The target was a pilus formation protein N-terminal domain-containing protein from Pseudomonadota.

Target sequence: MLLPAAAQAQGTPRNFPESALRGKLVVTLPPHVTLNGKPDRLSPGARIHDTANLLVLSGGLVNQELVVNYVRDGHGLIHEVWILTPQEAALKRPVKPT

Starting minibinder sequence: SEELVEEFMDELAEWFELFIAEIEEEAGENRESIEEFFEHFEDFQEKIEELVRQRLEQLPSEEEQRRIREFVREMWERNIDRFFRRARRELRRR

Modelled complex:
């Protein structure tokens, strides 16, 4: 869980928090998004990580369908998002079983 | 390059505008306690620091980096009064 994000730089899947869930995210008009086709919202200061684990602005992602792992904050808003590599999206074990 | 500097400045300004818009929404519905505001504000500070660090690594010139740091300071000064003014307004209304 506390493993560094360096895993993405070496071709292996990143380690994600156990609480992270898989979803399909579309940013509509920040902070508003859809998650799995349903309206949802990013928290203030939410972090979105690209496939190289670098921070990206939600405004640059508008209308792009993204396969992500995500975590909600204690208020129910999406607080942390990782845009997945194809390898991460294909792996069964790294995402939490549902 | 000057082009990258300007692009980053535009991105940073957009980031501040997004945060202000989100805080205004939360305050307008009285959904944000003073403690929640400071949590979100601290998260935003950390995000900006991380973003700046990542972007400065792409700028080879010390002068370009200084300009970005100076712009970040100006954006904080310009917007921080608005953050606190909005929070104080909501507390007075309750």

Nothing here was measured experimentally; all structures and binding effects were computational predictions.

## Step 1: Glu11Ala

Glu11, in the binder's first helix, rested against the target's Leu57. The takeaway for Glu11Ala was that predicted binding deteriorated, and the starting design remained the running best. The variant could not be placed reliably on the target, which left its contacts unknown. Alanine may have been too short to reach the leucine, though the loss of charge could also have mattered.

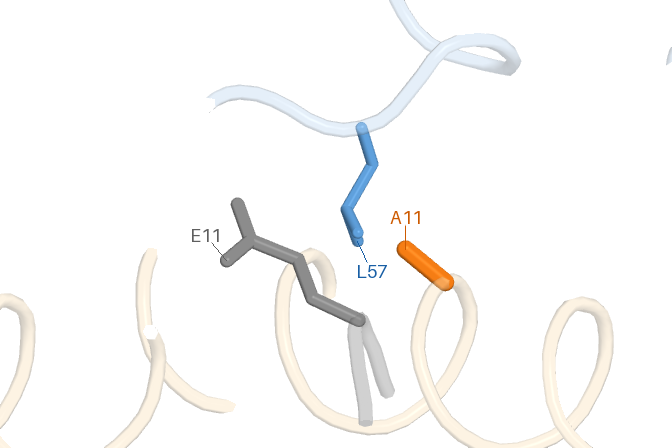
Glu11Ala beside target Leu57, with the old side chain in gray, the new one in orange and target residues in blue. Each close-up shows one of several predicted models, with close polar atoms joined by dashes; the text goes by what most predictions agree on, which may be fewer bonds.

## Step 2: Glu11Arg

The same glutamate next to target Leu57 became a long, positively charged residue. With Glu11Arg included, the binder was predicted to underperform the running best. Its bound position was again uncertain. Arginine had ample reach, so length alone seemed insufficient here.

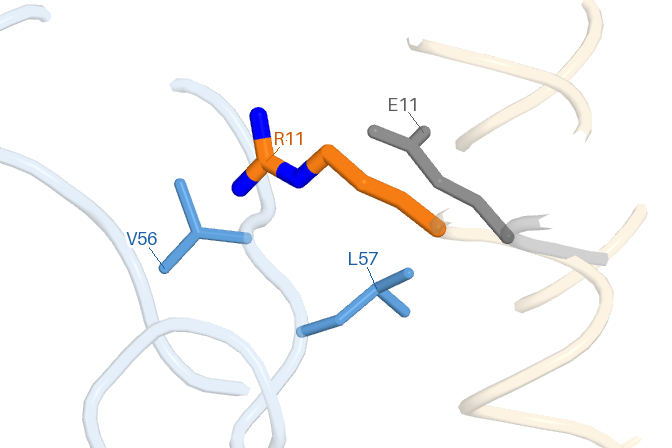
Glu11Arg with target Val56 and Leu57.

## Step 3: Glu11Gly

This mutation removed the side chain that met target Leu57 altogether. Due to Glu11Gly, the predicted interaction was undermined, and no dependable complex emerged. Glycine tends to loosen helices, which may have added to the cost of losing glutamate.

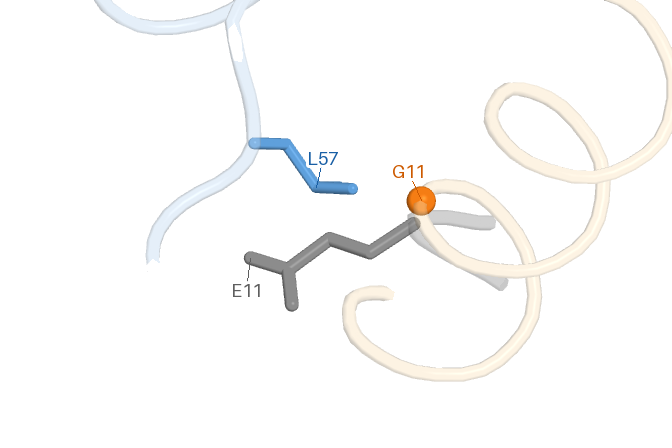
Glu11Gly near target Leu57, with the variant overlaid on the earlier design's pose.

## Step 4: His40Phe/Leu51Ile/Gln54Met

All three positions lay in the binder's second helix. His40 touched target Pro44, Leu51 touched target Leu55, and Gln54 lay against target Leu54 while hydrogen bonding to the backbone of Leu55. The upshot was poorer predicted binding, with no trustworthy arrangement of the two chains. Methionine could not have reproduced glutamine's hydrogen bond, but the loss could not be assigned to any single mutation.

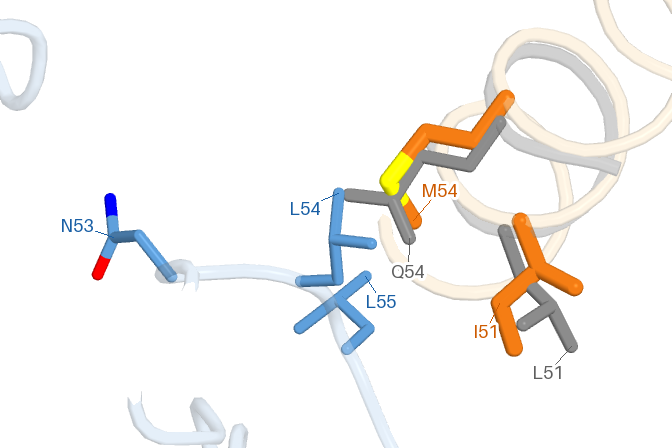
Gln54Met and Leu51Ile overlaid on the earlier design's pose, with target Asn53, Leu54 and Leu55.

## Step 5: Glu11Met/Glu14Leu/Glu22Tyr

In the binder's first helix, Glu11 contacted target Leu57, Glu14 had no consistent partner, and Glu22 sat against target Pro31 and Pro44. Carrying these mutations, the binder was expected to fall short of the running best. Its placement was unresolved. Replacing Glu11 had already been unfavorable, so the other two mutations could not be judged from this result.

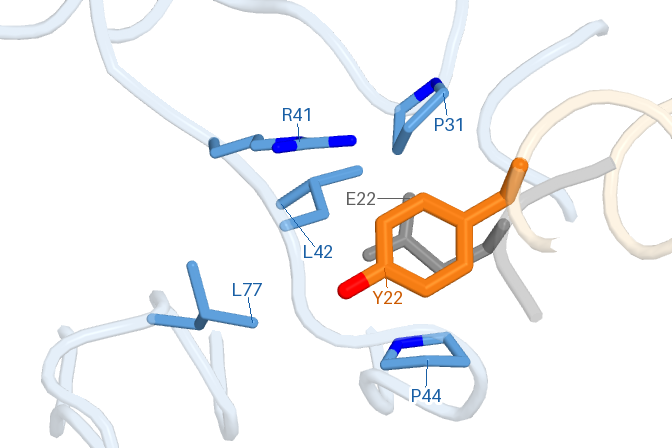
Glu22Tyr among target Pro31, Arg41, Leu42, Pro44 and Leu77.

## Step 6: Glu14Lys

The binder's Glu14, which made no lasting contact with the target, had its charge reversed. Glu14Lys left the predicted interaction essentially undisturbed and was not kept. The lysine reached target Leu57, and the binder's Phe44 gained a contact with target Gly45. These additions brought no clear benefit, suggesting that position 14 was peripheral.

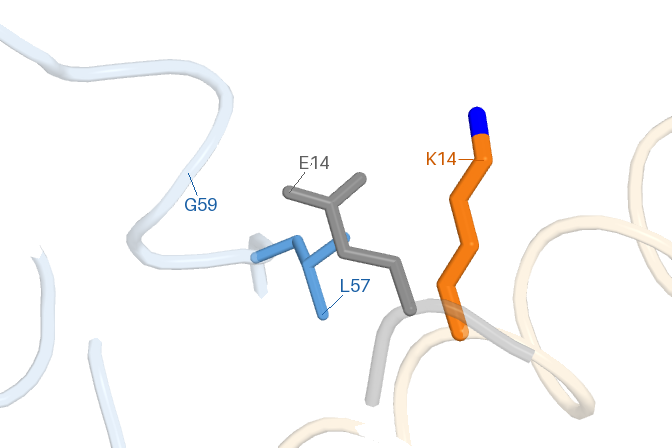
Glu14Lys with target Leu57 and Gly59.

## Step 7: His40Ile

The binder's His40, which lay against target Pro44, was changed on its own. The takeaway for His40Ile was a decline in predicted binding. The model gave no convincing bound structure. Isoleucine lacked both the flat ring and the hydrogen-bonding ability of histidine, and either might have mattered at this site.

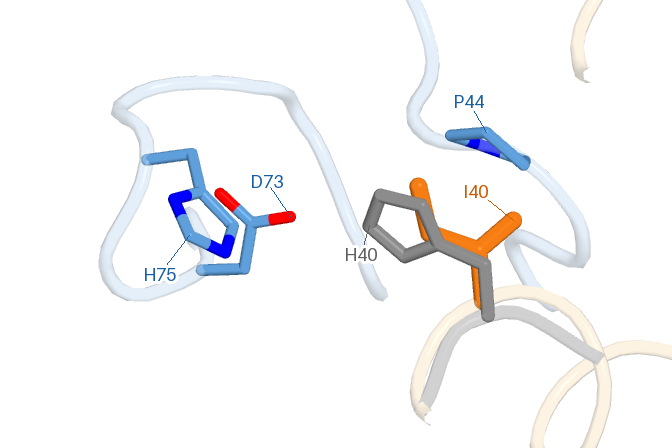
His40Ile overlaid on the earlier design's pose, near target Pro44, Asp73 and His75.

## Step 8: Lys47Arg

Lys47, in the binder's second helix, hydrogen bonded to the backbone of target Gly45 and Ala46 and leaned on the target's Arg47. With Lys47Arg in place, the binder was predicted to track the running best closely, and the mutation was set aside. The arginine touched target Gly45 and Arg47 and hydrogen bonded to the Gly45 backbone and to His79. It also brought its positive charge close to that of target Arg47, and repulsion may have offset any gain.

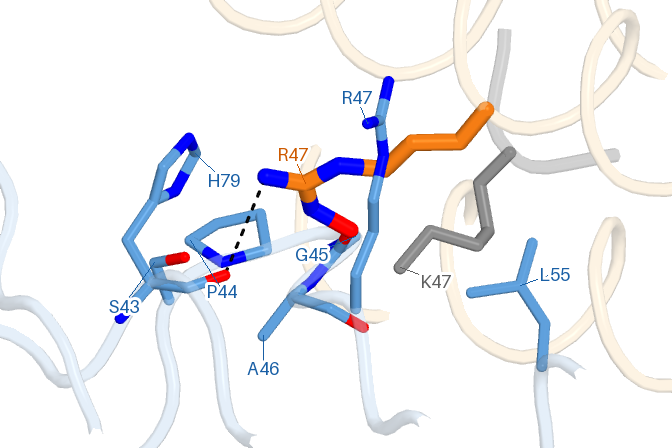
Lys47Arg with target Gly45, Ala46, Arg47 and His79.

## Step 9: Glu11Trp

The binder's Glu11, beside target Leu57, was exchanged for a large aromatic residue. Due to Glu11Trp, the modelled interaction was weakened, and the binding geometry was in doubt. Small, positive and bulky replacements had now all fared poorly. That pointed to something particular to glutamate, perhaps its negative charge, which the leucine contact did not explain.

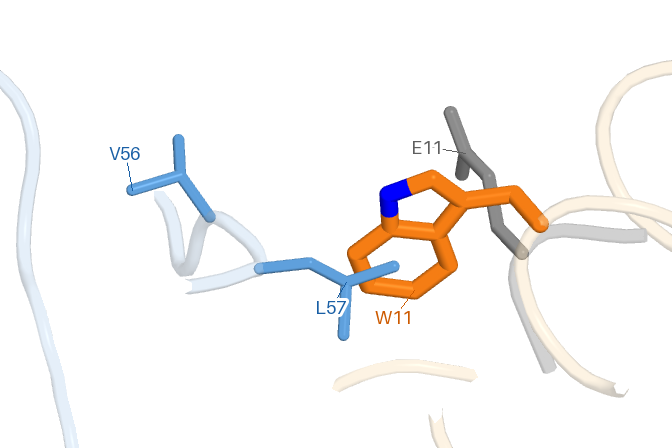
Glu11Trp overlaid on the earlier design's pose, with target Val56 and Leu57.

## Step 10: Gln54Val

The binder's Gln54 touched target Leu54 and hydrogen bonded to the backbone of target Leu55. The verdict on Gln54Val was that predicted binding worsened. No reliable docking was found. Despite the neighboring leucines, the site probably needed a polar group able to reach the target backbone, which neither valine nor the earlier methionine supplied.

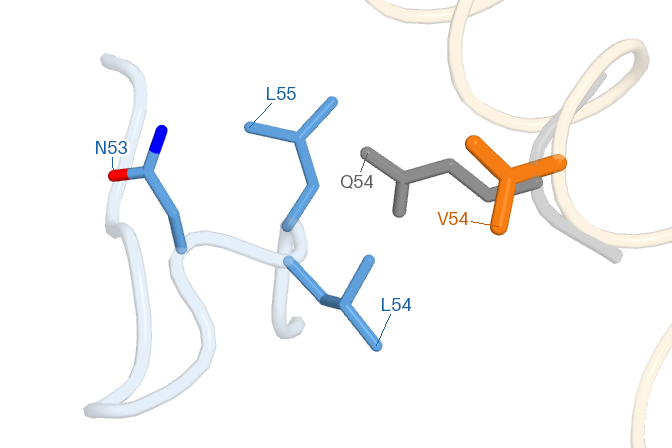
Gln54Val overlaid on the earlier design's pose, with target Asn53, Leu54 and Leu55.

## Step 11: Glu22Gln

The binder's Glu22, lying against target Pro31 and Pro44, was replaced by its neutral amide counterpart. With Glu22Gln included, the binder was predicted to outbind the running best, and it took over that role. Glutamine kept both proline contacts and added a hydrogen bond to the backbone of target Leu42. Unlike a carboxylate, an amide can donate a hydrogen bond, and it costs less to shield from water. Both properties plausibly suited this spot.

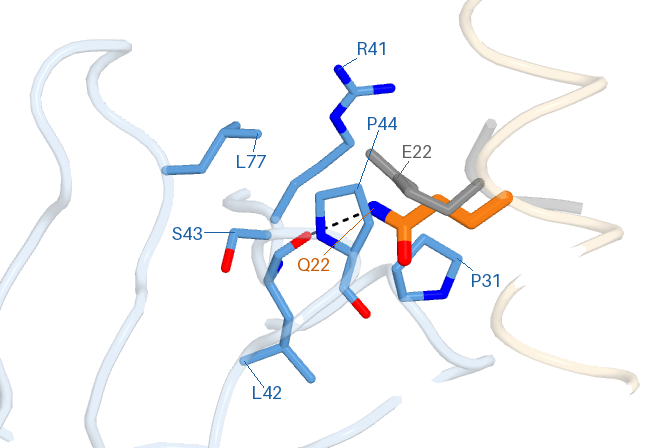
Glu22Gln with target Pro31, Leu42 and Pro44.

## Step 12: Glu36Arg

Glu36, in the binder's second helix, rested on target His75 and hydrogen bonded to it. Due to Glu36Arg, the predicted interaction was severely undermined. Arginine still touched His75, but the hydrogen bond was gone. New hydrogen bonds from binder Asp43 to target His79 and from binder Lys47 to the target Gly45 backbone did not compensate. The histidine probably favored an acceptor, and a positive charge may also have been unwelcome near target Arg41.

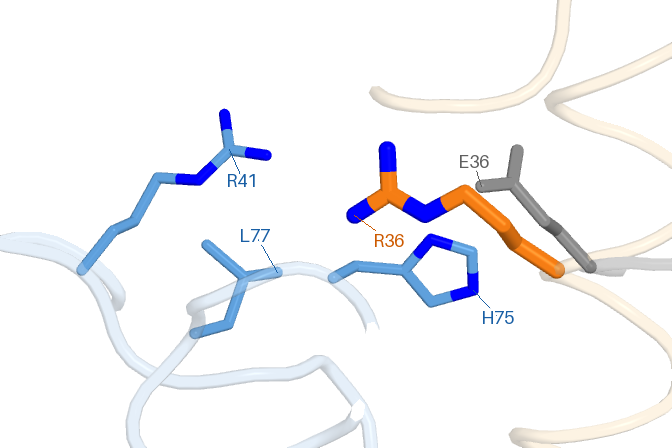
Glu36Arg with target Arg41, His75 and Leu77.

## Step 13: Phe8Leu

Phe8, early in the binder's first helix, had no persistent contact with the target. The takeaway for Phe8Leu was that computed binding deteriorated. Leucine made no regular contact either, so the interface offered no explanation. The larger ring may have helped support the binder's own fold.

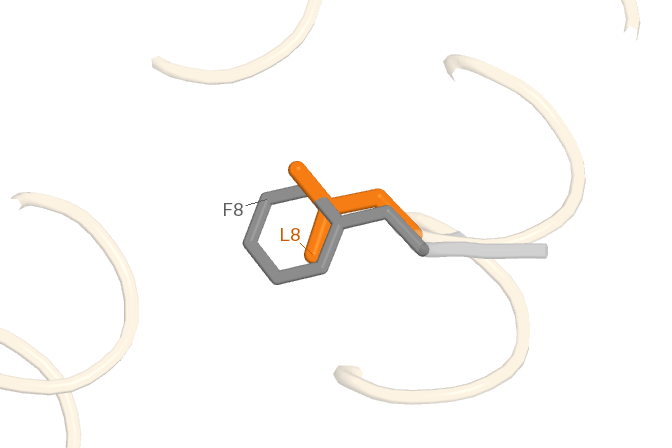
Phe8Leu, with no target residue close enough to be drawn.

## Step 14: Leu18Met/His40Val/Gln54Ile

The binder's Leu18 only grazed target Leu57 and Ser58, and His40 touched target Pro44. Binder Gln54 met target Leu54 and Leu55 and hydrogen bonded to the latter's backbone. With these mutations, the binder was predicted to trail far behind the running best. The complex could not be modelled with any certainty. The branched hydrophobic residues at 40 and 54 echoed the unfavorable single mutations there, although the share of each mutation, including Leu18Met, remained unknown.

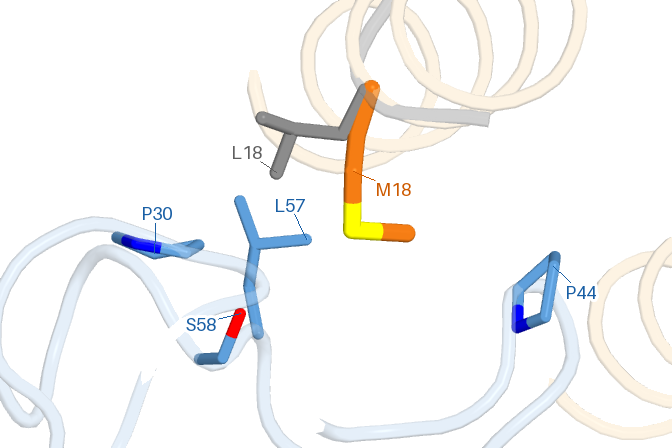
Leu18Met overlaid on the earlier design's pose, with target Pro30, Pro44, Leu57 and Ser58.

## Step 15: Lys47Met

In the running best, binder Lys47 lay against target Gly45 and Arg47 and hydrogen bonded to the Ala46 backbone. Due to Lys47Met, the predicted interaction was reinforced, and the mutation was carried forward alongside Glu22Gln. Methionine gave up the hydrogen bond and nestled against target Arg47 and Leu55, while binder Gln54 gained a hydrogen bond to the backbone of target Asn53. Lysine and arginine had performed alike here, so the benefit likely came from keeping a long side chain while removing a positive charge beside the target's arginine.

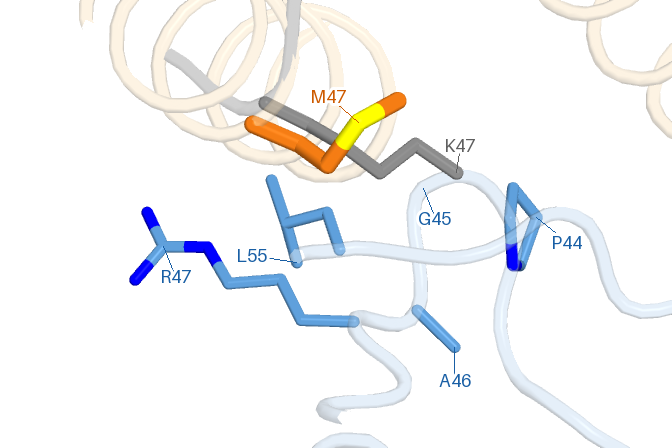
Lys47Met with target Gly45, Ala46, Arg47 and Leu55.

## Step 16: Trp15Glu/His40Tyr/Asp43Ala

The binder's Trp15 covered target Val56 and Leu57, His40 touched target Pro44, and Asp43 touched target His79. The takeaway for this combination was that predicted binding improved, making it the running best.

Glu15 retained the Leu57 contact, and Ala43 only brushed target Pro44, Gly45 and His79. Tyr40 spread across target Ser43, Pro44, Asp73 and His75 and hydrogen bonded to Asp73. Elsewhere, binder Glu25 formed a salt bridge with target Arg41, and binder Leu51 reached target Leu57. Binder Glu11 and Glu14 lost contact with Leu57, and binder Glu46 lost its salt bridge to target Arg47.

Tyrosine offered a ring with a polar tip, a pairing absent from the phenylalanine, isoleucine and valine tried earlier. That made it a plausible contributor, but none of these three mutations was tested alone.

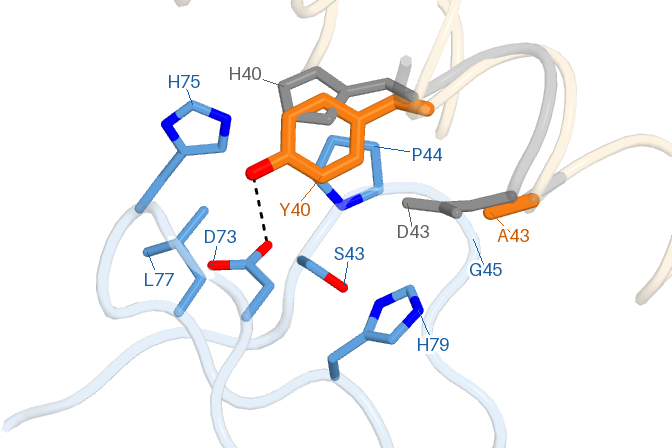
His40Tyr and Asp43Ala with target Ser43, Pro44, Asp73, His75 and His79.

## The final design

The best design overall carried Trp15Glu/Glu22Gln/His40Tyr/Asp43Ala/Lys47Met. It was predicted to bind far better than the starting design, and its interface was modelled with confidence.

Final sequence: SEELVEEFMDELAEEFELFIAQIEEEAGENRESIEEFFEYFEAFQEMIEELVRQRLEQLPSEEEQRRIREFVREMWERNIDRFFRRARRELRRR

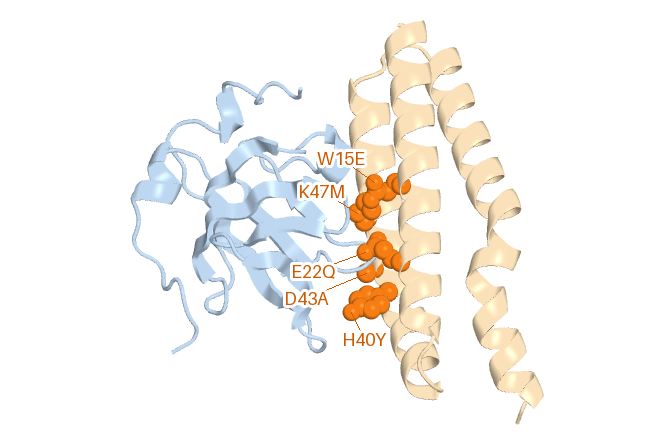
The whole final complex, with the target in pale blue, the binder in pale orange and the side chains that differ from the start as orange spheres.

## What the predictions favored

The predictions favored hydrophobic cover for the target's loops, combined with well-placed hydrogen bonds. Binder Phe19, Gln22, Ile23 and Tyr40 surrounded target Pro44, while binder Leu18 met target Pro30 and binder Phe44 met target Gly45. Binder Leu51 covered target Leu55 and Leu57.

Glutamine was preferred at binder positions 22 and 54, where it bonded to the backbone of target Leu42 and Leu55, respectively. Position 40 appeared to suit a ring with a polar group, and position 47 a long, uncharged side chain. Acidic residues complemented the rest of the site, with binder Glu25 facing target Arg41, Glu50 facing target Arg47, and Glu36 and Glu39 bonding to target His75.

The predictions argued against arginine at binder position 36, a positive charge at 47, and branched hydrophobic residues at 40 or 54. They also favored keeping the binder's Phe8 and Glu11, although neither held a steady target contact in the final complex.